# Notebook: a nanobody on the helix and strand of a DUF6129 domain

The surface covered here has two faces. One is a helix whose exposed side mixes greasy residues with a histidine and acidic residues. The other is a short strand that runs into a loop rich in alanine. The target is a DUF6129 domain-containing protein from Pseudomonadota, and the binder is a nanobody, a single antibody domain that reaches its target mainly through three loops, CDR1, CDR2 and CDR3. Every structure and every verdict on binding below was computed, and nothing was measured in a laboratory.

Target sequence: MIDSIRIDAARLEAIVHALLELPATLDDESVAGSMRSLFPDLRFTSCADDDIPARSKPVAEVGKAAASEAPLFRLYLIDASEHCLRLTNDPELACGIVLARCDED

Starting nanobody sequence: EVQLVESGGGLVQPGGSLRLSCAASGRISGILSAGWYRQAPGKGRELVAGIRALSGSTGYADSVKGRFTISRDNAKNTLYLQMNSLRPEDTAVYYCAFSGLEYIGDILYEIDYWGQGTLVTVSS

Predicted structure:
Amino acid sequence: MIDSIRIDAARLEAIVHALLELPATLDDESVAGSMRSLFPDLRFTSCADDDIPARSKPVAEVGKAAASEAPLFRLYLIDASEHCLRLTNDPELACGIVLARCDED
Amino acid sequence: EVQLVESGGGLVQPGGSLRLSCAASGRISGILSAGWYRQAPGKGRELVAGIRALSGSTGYADSVKGRFTISRDNAKNTLYLQMNSLRPEDTAVYYCAFSGLEYIGDILYEIDYWGQGTLVTVSS
Repeated sequence: MIDSIRIDAARLEAIVHALLELPATLDDESVAGSMRSLFPDLRFTSCADDDIPARSKPVAEVGKAAASEAPLFRLYLIDASEHCLRLTNDPELACGIVLARCDED
Repeated sequence: EVQLVESGGGLVQPGGSLRLSCAASGRISGILSAGWYRQAPGKGRELVAGIRALSGSTGYADSVKGRFTISRDNAKNTLYLQMNSLRPEDTAVYYCAFSGLEYIGDILYEIDYWGQGTLVTVSS
């Protein structure tokens, strides 16, 4: 089989659109669960953006609080080959997304 | 290089009607929503009407409900605002805006695009 990227540009756009369509009242686990249902071949987990190491590079910044330029979420790639989540900047290793919720300023 | 060009503004008497148009040129990677905003002298910019790209659901400011109608012609990539029963307090510069997705480098951002505005004056 040829190498393939599971989360290419078109897939990331679809993920972002789906995330933005979810009810704003959902908690983080409900958001992750909904995303798993929509994209069953991918892994989703959630955390606070403050918990993400500085070396990790987001692939998307999505949503805006009213009157604020800060995003609601930053999305990061994960390698979950053993269900132990490991952040990666390498799209060839990526099998999932961390939904990192940002604090409002 | 997305450009939004509004048209249809002008001078109209109270009780009159105008139809604003907004033509989008260039390519927006993924359109999330579109809307009309207005700014009267000395005031901040306020949302007048919005429409979601996927669902088509609409929303209106209370001050314009029942008088204004937002619509979109997907075949022409054009956004409209039908304004009826115009009042002097509707006098403002009207802007169309789109929200969409765009890559800057490797990161996908939600980006807002704005037109330059069209003046609507409601006066006798």

Residues are numbered sequentially along each chain, not by an antibody scheme.

In the starting model, CDR3 did most of the work. The binder's Leu101 and Leu108 lay against the target helix around Glu13 and Val16, with Leu108 also reaching Leu12 and strand residue Ala60. The backbone of Leu108 paired with the backbones of the target's Val59 and Glu61. Binder Tyr103 covered Ala9 and Leu12, Ile107 covered Pro58 and Ala60, and Asp106 formed a salt bridge with Lys57. From CDR1, Ser29 hydrogen-bonded to Glu13 and Leu32 touched His17 and Leu20. From CDR2, Leu54 rested on Glu21. Each candidate below was built on the best design so far.

## 1. E110P

This edit replaced glutamate with proline near the end of CDR3, and predicted binding was sharply reduced. In the starting design, the Glu110 side chain hydrogen-bonded to the backbone of the target's Gly63, just past the strand. With Pro110, the model no longer settled on a dependable placement. A likely reason is that proline's side chain cannot form hydrogen bonds, so that link was lost. The starting design stayed the best so far.

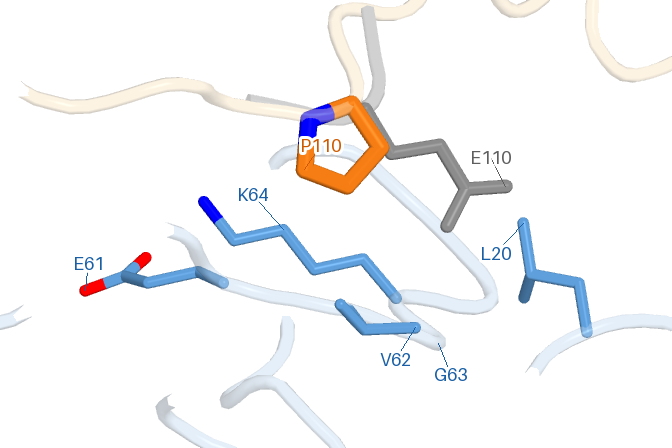
Close-up of E110P, with the old side chain in gray, the new one in orange and target residues Leu20, Glu61, Val62, Gly63 and Lys64 in blue. Each close-up shows one of several predicted models, with close polar atoms joined by dashes; the text goes by what most predictions agree on, which may be fewer bonds.

## 2. L101N

Here the edit fell in the middle of CDR3, where leucine became asparagine. Predicted binding was again sharply reduced. Leu101 had lain against Glu13 and Val16 on the target helix, but Asn101 gave no trustworthy docked arrangement. Asparagine is polar, and it probably made a poor substitute for a greasy side chain beside Val16. The best design so far did not change.

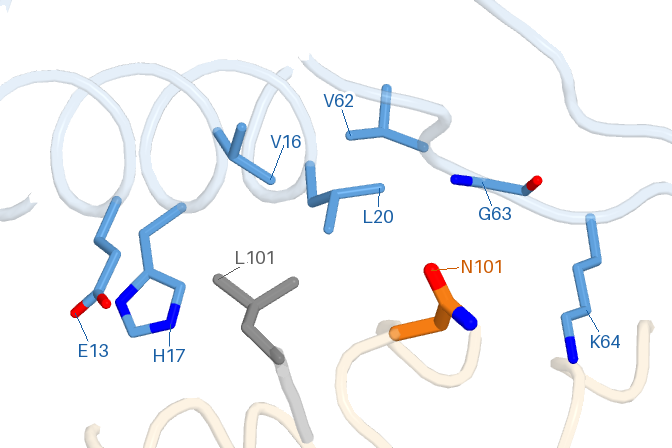
Close-up of L101N, the variant laid onto the earlier design's pose, with target residues including Glu13, Val16, His17 and Leu20.

## 3. L108W

Leu108 sits where CDR3 meets both faces of the site. Changing it to tryptophan reduced predicted binding. The leucine had filled the space between helix residues Leu12, Glu13 and Val16 and strand residue Ala60, while its backbone paired with Val59 and Glu61. The tryptophan version had no reliable pose. Tryptophan is also hydrophobic, so its much greater size is the likelier problem. The starting design was kept.

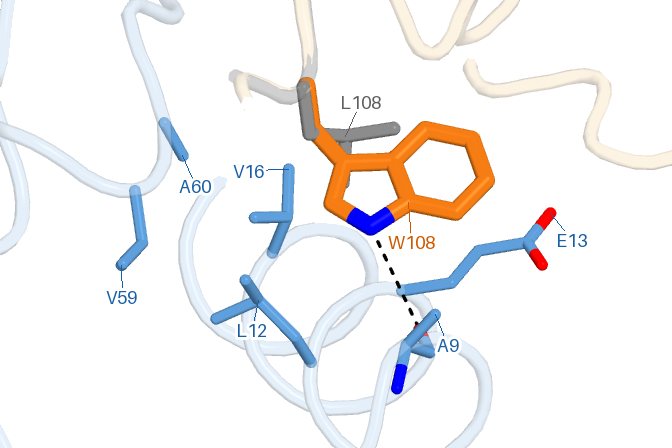
Close-up of L108W, with target residues Ala9, Leu12, Glu13, Val16, Val59 and Ala60.

## 4. L108T

The same position was then given threonine, which is smaller and partly polar, and predicted binding was sharply reduced. The leucine's contacts with Leu12, Glu13, Val16 and Ala60 were again the ones at stake, and again no convincing pose emerged. Threonine offers less greasy surface than leucine, which may be too little for this spot. The edit was not carried forward.

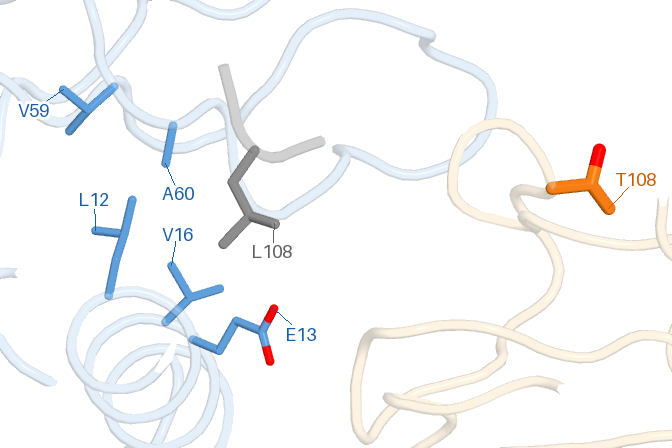
Close-up of L108T, the variant laid onto the earlier design's pose, with target residues Leu12, Glu13, Val16, Val59 and Ala60.

## 5. L108R

With arginine at 108, predicted binding was sharply reduced. The target's Glu13 is close by and could in principle attract a positive charge, yet the model found no secure placement. The probable cost was putting a charged side chain where leucine had met Leu12, Val16 and Ala60. The starting design remained the best so far.

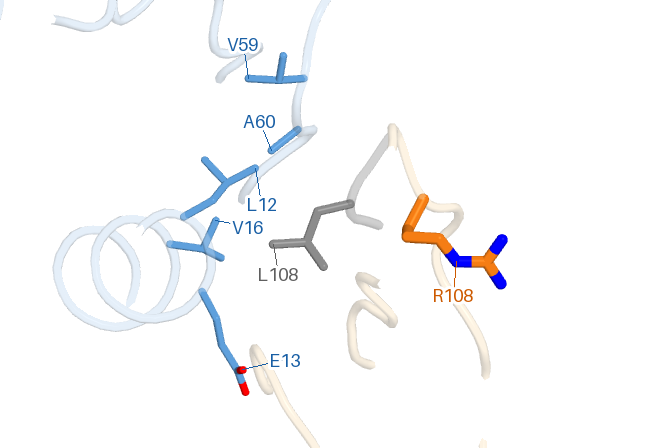
Close-up of L108R, with target residues Leu12, Glu13, Val16, Val59 and Ala60.

## 6. E110T

This candidate returned to position 110, now with threonine in place of glutamate, and predicted binding was improved. Thr110 kept the side-chain hydrogen bond to the backbone of Gly63. It also rested on Val62, and its backbone paired with that of Glu61. In CDR2, binder Arg52 now lay against Glu21. Threonine is small and has both a hydroxyl and a methyl group, which plausibly suits a spot offering a hydrogen bond beside a valine. Loss of the negative charge cannot be the whole story, because proline removed it too. E110T was carried forward as the new best design so far.

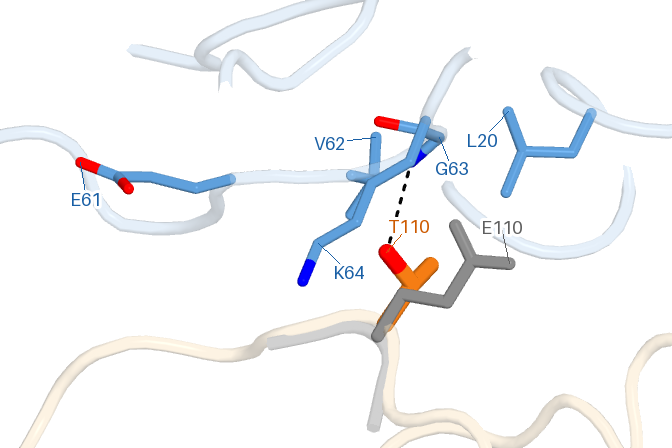
Close-up of E110T, with target residues Leu20, Glu61, Val62, Gly63 and Lys64.

## 7. L108P

Proline at 108 sharply reduced predicted binding. Leu108 had still been touching Leu12, Glu13, Val16 and Ala60, with its backbone paired to Val59 and Glu61. Pro108 left the model without a firm pose. Proline's ring restricts the backbone and takes away part of its hydrogen-bonding ability, so the pairing with the strand was probably compromised. The E110T design stayed in place.

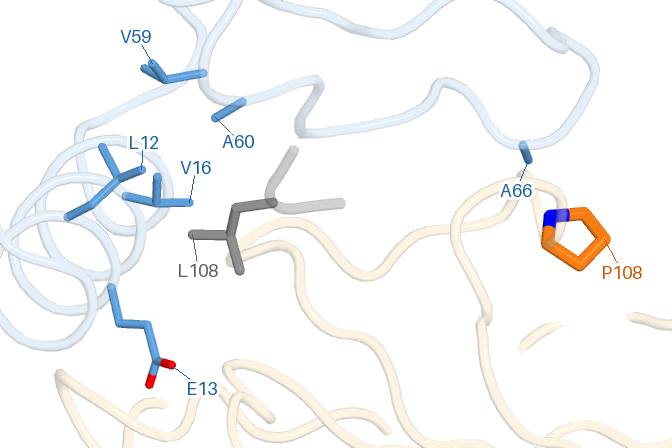
Close-up of L108P, the variant laid onto the earlier design's pose, with target residues including Leu12, Glu13, Val16, Val59 and Ala60.

## 8. I107Y

One residue earlier in CDR3, isoleucine was exchanged for tyrosine, and predicted binding was sharply reduced. Ile107 had been sitting on Ala60 in the target strand. Tyr107 produced no pose worth trusting. The larger aromatic ring may simply have been too bulky there. The best design so far was unchanged.

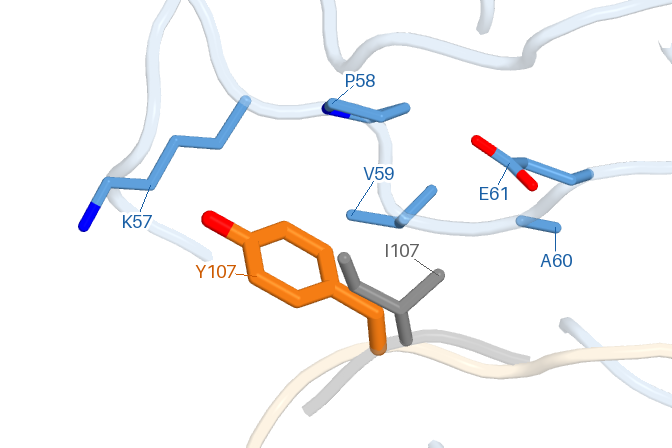
Close-up of I107Y, with target residues Lys57, Pro58, Val59, Ala60 and Glu61.

## 9. G30S and L32A

Two CDR1 edits were made together, glycine to serine at 30 and leucine to alanine at 32, and predicted binding was improved. Gly30 had made no steady contact, whereas Ser30 hydrogen-bonded to the target's His17. Leu32 had rested on His17, while Ala32 only grazed His17, Leu20 and Glu21. Binder Leu101 now reached His17 as well, although Arg52 lost its salt bridge with Glu21. The new polar contact with His17 may have helped, but the edits were never tested apart, so neither can be credited alone. Both were carried forward.

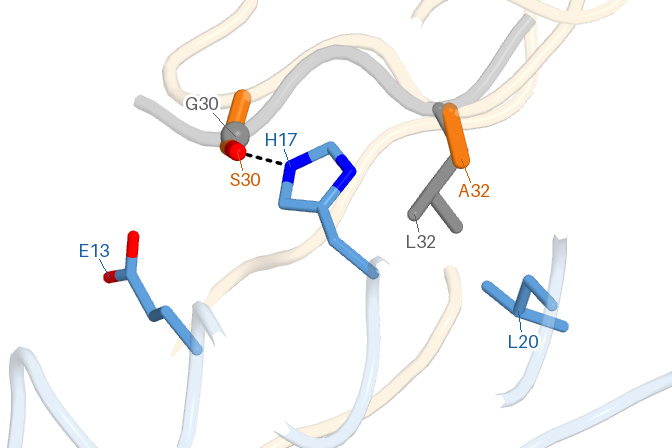
Close-up of L32A and G30S, with target residues Glu13, His17 and Leu20.

## 10. I31L and S99N

This pair changed isoleucine to leucine in CDR1 and serine to asparagine in CDR3. Predicted binding was sharply reduced, and the whole pose shifted. Ile31 had brushed His17; the backbone of Leu31 now hydrogen-bonded to it, and Ala53 moved against it. Ser99 had lightly touched Ala65 and Ala66, but Asn99 held nothing steadily. Elsewhere, Ser30 lost its hydrogen bond to His17, and Arg52 and Ser55 lost theirs to Glu21. Losing those polar links probably outweighed the gains, though which edit caused the shift is unknown. Neither was kept.

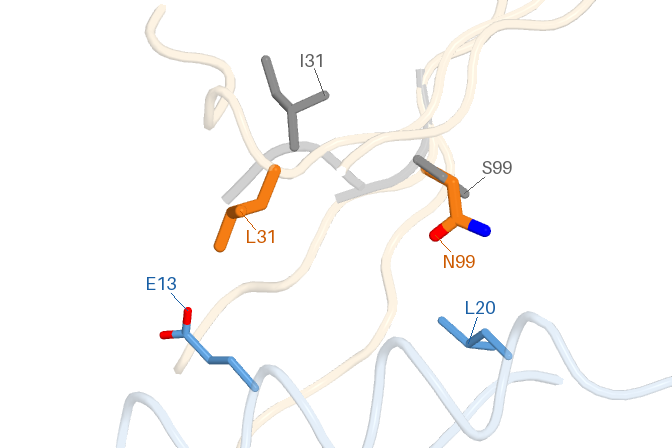
Close-up of I31L and S99N, the old binder laid onto the new pose, with target residues Glu13 and Leu20.

## 11. L101D

Aspartate replaced leucine at 101, and predicted binding was sharply reduced. In the best design so far, Leu101 lay against Val16 and His17 on the target helix. Asp101 gave no stable answer for how the two proteins meet. Like asparagine before it, aspartate is polar where the leucine had met Val16, and that shared trait is the simplest explanation. The previous design was retained.

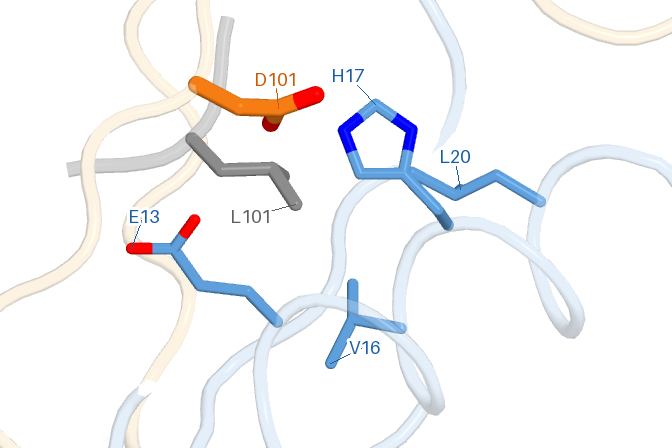
Close-up of L101D, the variant laid onto the earlier design's pose, with target residues Glu13, Val16, His17 and Leu20.

## 12. S33G and Y109N

Two edits came together again, serine to glycine in CDR1 and tyrosine to asparagine in CDR3, and predicted binding was essentially unchanged. Ser33 had grazed Ala65, and Gly33 grazed Ala67 instead. Tyr109 had rested on Glu61, while Asn109 made only light contact with Glu61 and Val62. Tyr37 gained a hydrogen bond to the backbone of Ala66, Arg52 gained one to the backbone of Leu22, and Asp112 settled on Ala65. Against that, Tyr103 lost its contacts with Ala9 and Leu12. These gains and losses may have roughly cancelled. The edits were not carried forward.

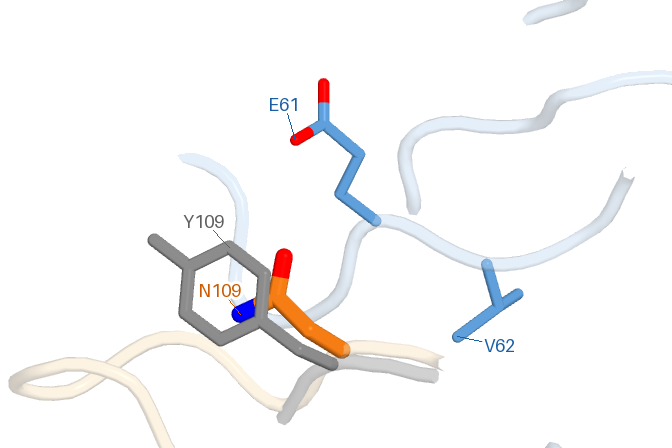
Close-up of Y109N, with target residues Glu61 and Val62.

## 13. T110Y

Position 110 was changed from threonine to tyrosine, and predicted binding was sharply reduced. This time the pose could be read. Tyr110 spread over Leu20, Val62, Gly63 and Lys64 and kept the backbone pairing with Glu61, but the side-chain hydrogen bond to the backbone of Gly63 was gone. Tyrosine's bulk may have cost that bond. Even so, the contacts alone do not account for so large a drop. Thr110 stayed.

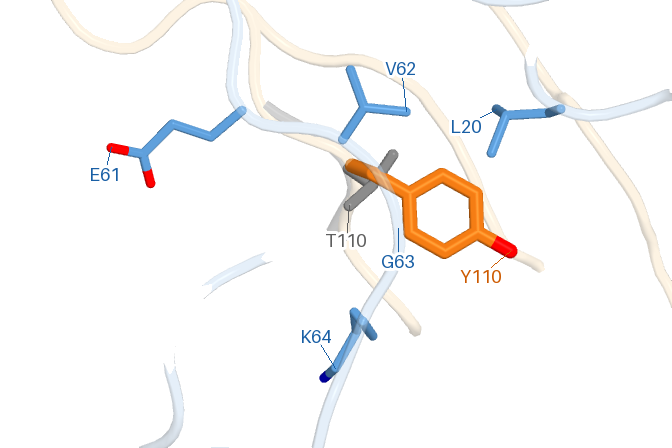
Close-up of T110Y, with target residues Leu20, Glu61, Val62, Gly63 and Lys64.

## 14. D112Y

Near the end of CDR3, aspartate became tyrosine, leaving predicted binding essentially unchanged. Asp112 had only skimmed Ala65 and Ala66 in the target's loop, whereas Tyr112 lay more fully on Gly63 and Ala65. The extra contact brought no predicted benefit, and the contacts do not show why. Asp112 was kept.

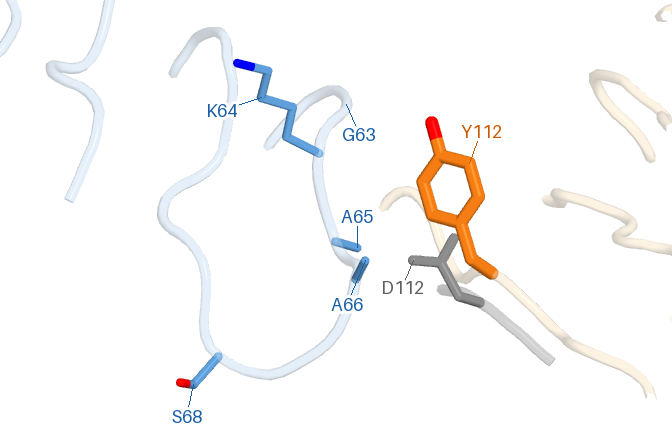
Close-up of D112Y, with target residues Gly63, Lys64, Ala65, Ala66 and Ser68.

## 15. A53D

In CDR2, alanine was changed to aspartate, and predicted binding was reduced. Ala53 had barely met Glu21. Asp53 lay against His17, and its backbone hydrogen-bonded to Glu21, as did that of Ile31 to His17. The design therefore ranked lower despite added contacts. One plausible cost is a second negative charge placed close to Glu21. The edit was dropped.

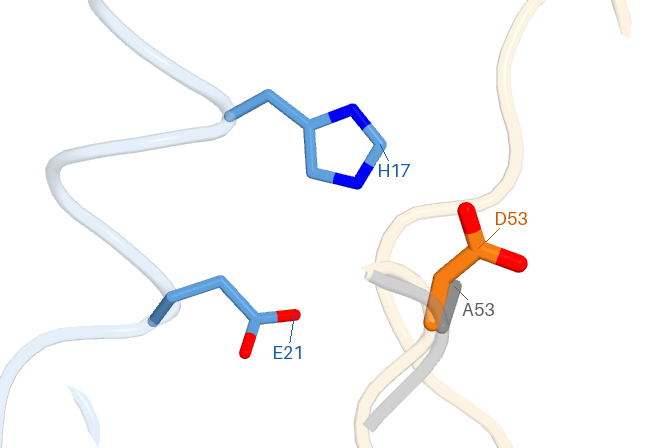
Close-up of A53D, with target residues His17 and Glu21.

## 16. R52K

Also in CDR2, arginine gave way to lysine, and predicted binding was improved. The local contacts were the same before and after: the side chain hydrogen-bonded to the backbone of Glu21 and lay against that residue. Both side chains are positively charged, so charge does not separate them. Elsewhere, Ser33 settled on Ala67, Tyr37 hydrogen-bonded to the backbone of Ala66, and Asp112 rested on Ala65. The last two had also appeared with S33G and Y109N, without a predicted gain, so they are not a sufficient explanation. R52K was carried forward.

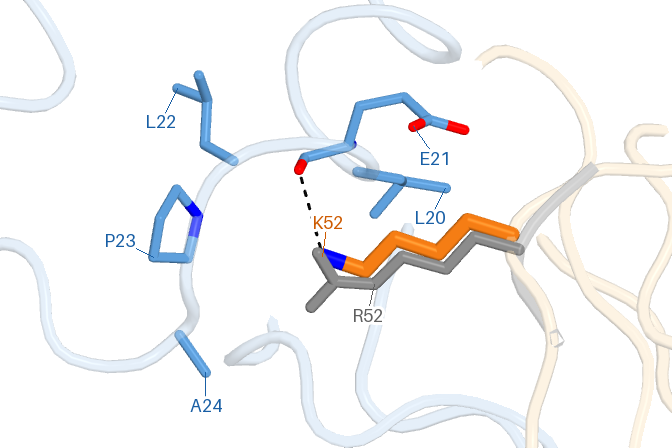
Close-up of R52K, with target residues Leu20, Glu21, Leu22, Pro23 and Ala24.

## 17. L108R

Arginine was placed at 108 once more, now in the updated design, and predicted binding was sharply reduced. Leu108 had kept its place against Leu12, Glu13, Val16 and Ala60, with its backbone paired to Val59 and Glu61. Arg108 again left no dependable pose. The earlier inference still fits: a charged side chain is poorly suited to this largely greasy spot. The R52K design stood.

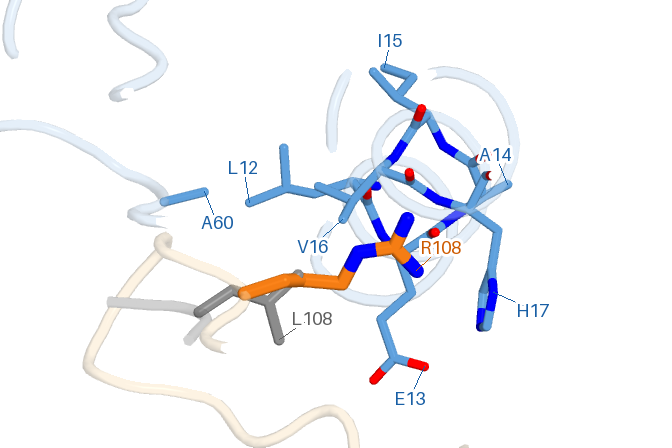
Close-up of L108R, the variant laid onto the earlier design's pose, with target residues including Leu12, Glu13, Val16, His17 and Ala60.

## The best design

The overall best was the design carrying G30S, L32A, R52K and E110T. Its predicted binding was much improved over the start, and its modelled interface was confident.

Final nanobody sequence: EVQLVESGGGLVQPGGSLRLSCAASGRISSIASAGWYRQAPGKGRELVAGIKALSGSTGYADSVKGRFTISRDNAKNTLYLQMNSLRPEDTAVYYCAFSGLEYIGDILYTIDYWGQGTLVTVSS

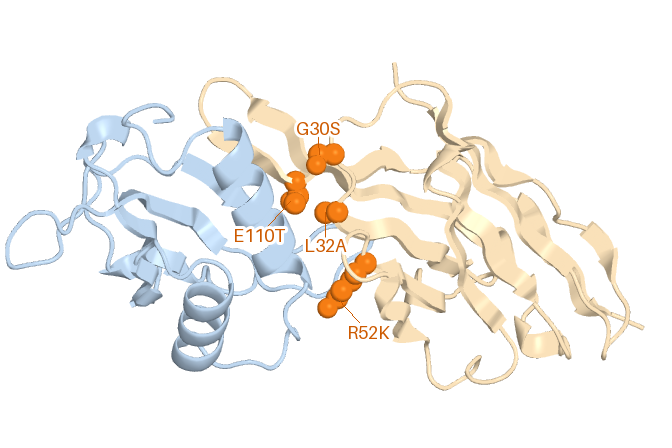
The whole final complex, with the target in pale blue, the binder in pale orange and the side chains that differ from the start as orange spheres.

## What this target wants from a binder

The predictions favor a CDR3 that joins the target's helix to its strand. Leucine at 108 is the clearest preference: tryptophan, threonine, proline and arginine all ranked lower, so large, polar, charged or backbone-restricting replacements are best avoided. Leucine also looks right at 101, against Val16 and His17, where asparagine and aspartate both failed to hold a pose. At 107, isoleucine was favored over the bulkier tyrosine.

Position 110 appears to want a small side chain that can hydrogen-bond to the backbone of Gly63. Threonine ranked above glutamate, while proline and tyrosine fared much worse.

Around Glu21, the predictions favor a positive charge at 52, with lysine ahead of arginine for reasons the contacts leave open, and they disfavor aspartate at 53. Near His17, serine at 30 with alanine at 32 helped as a pair, with the credit unresolved. Changing 31 and 99 together was harmful, so both are better left alone until tested singly.

Some positions look more forgiving. Tyrosine was tolerated in place of aspartate at 112, as was the joint change at 33 and 109. The broader lesson is that more contact did not reliably mean better predicted binding: T110Y and A53D both added contacts and ranked lower.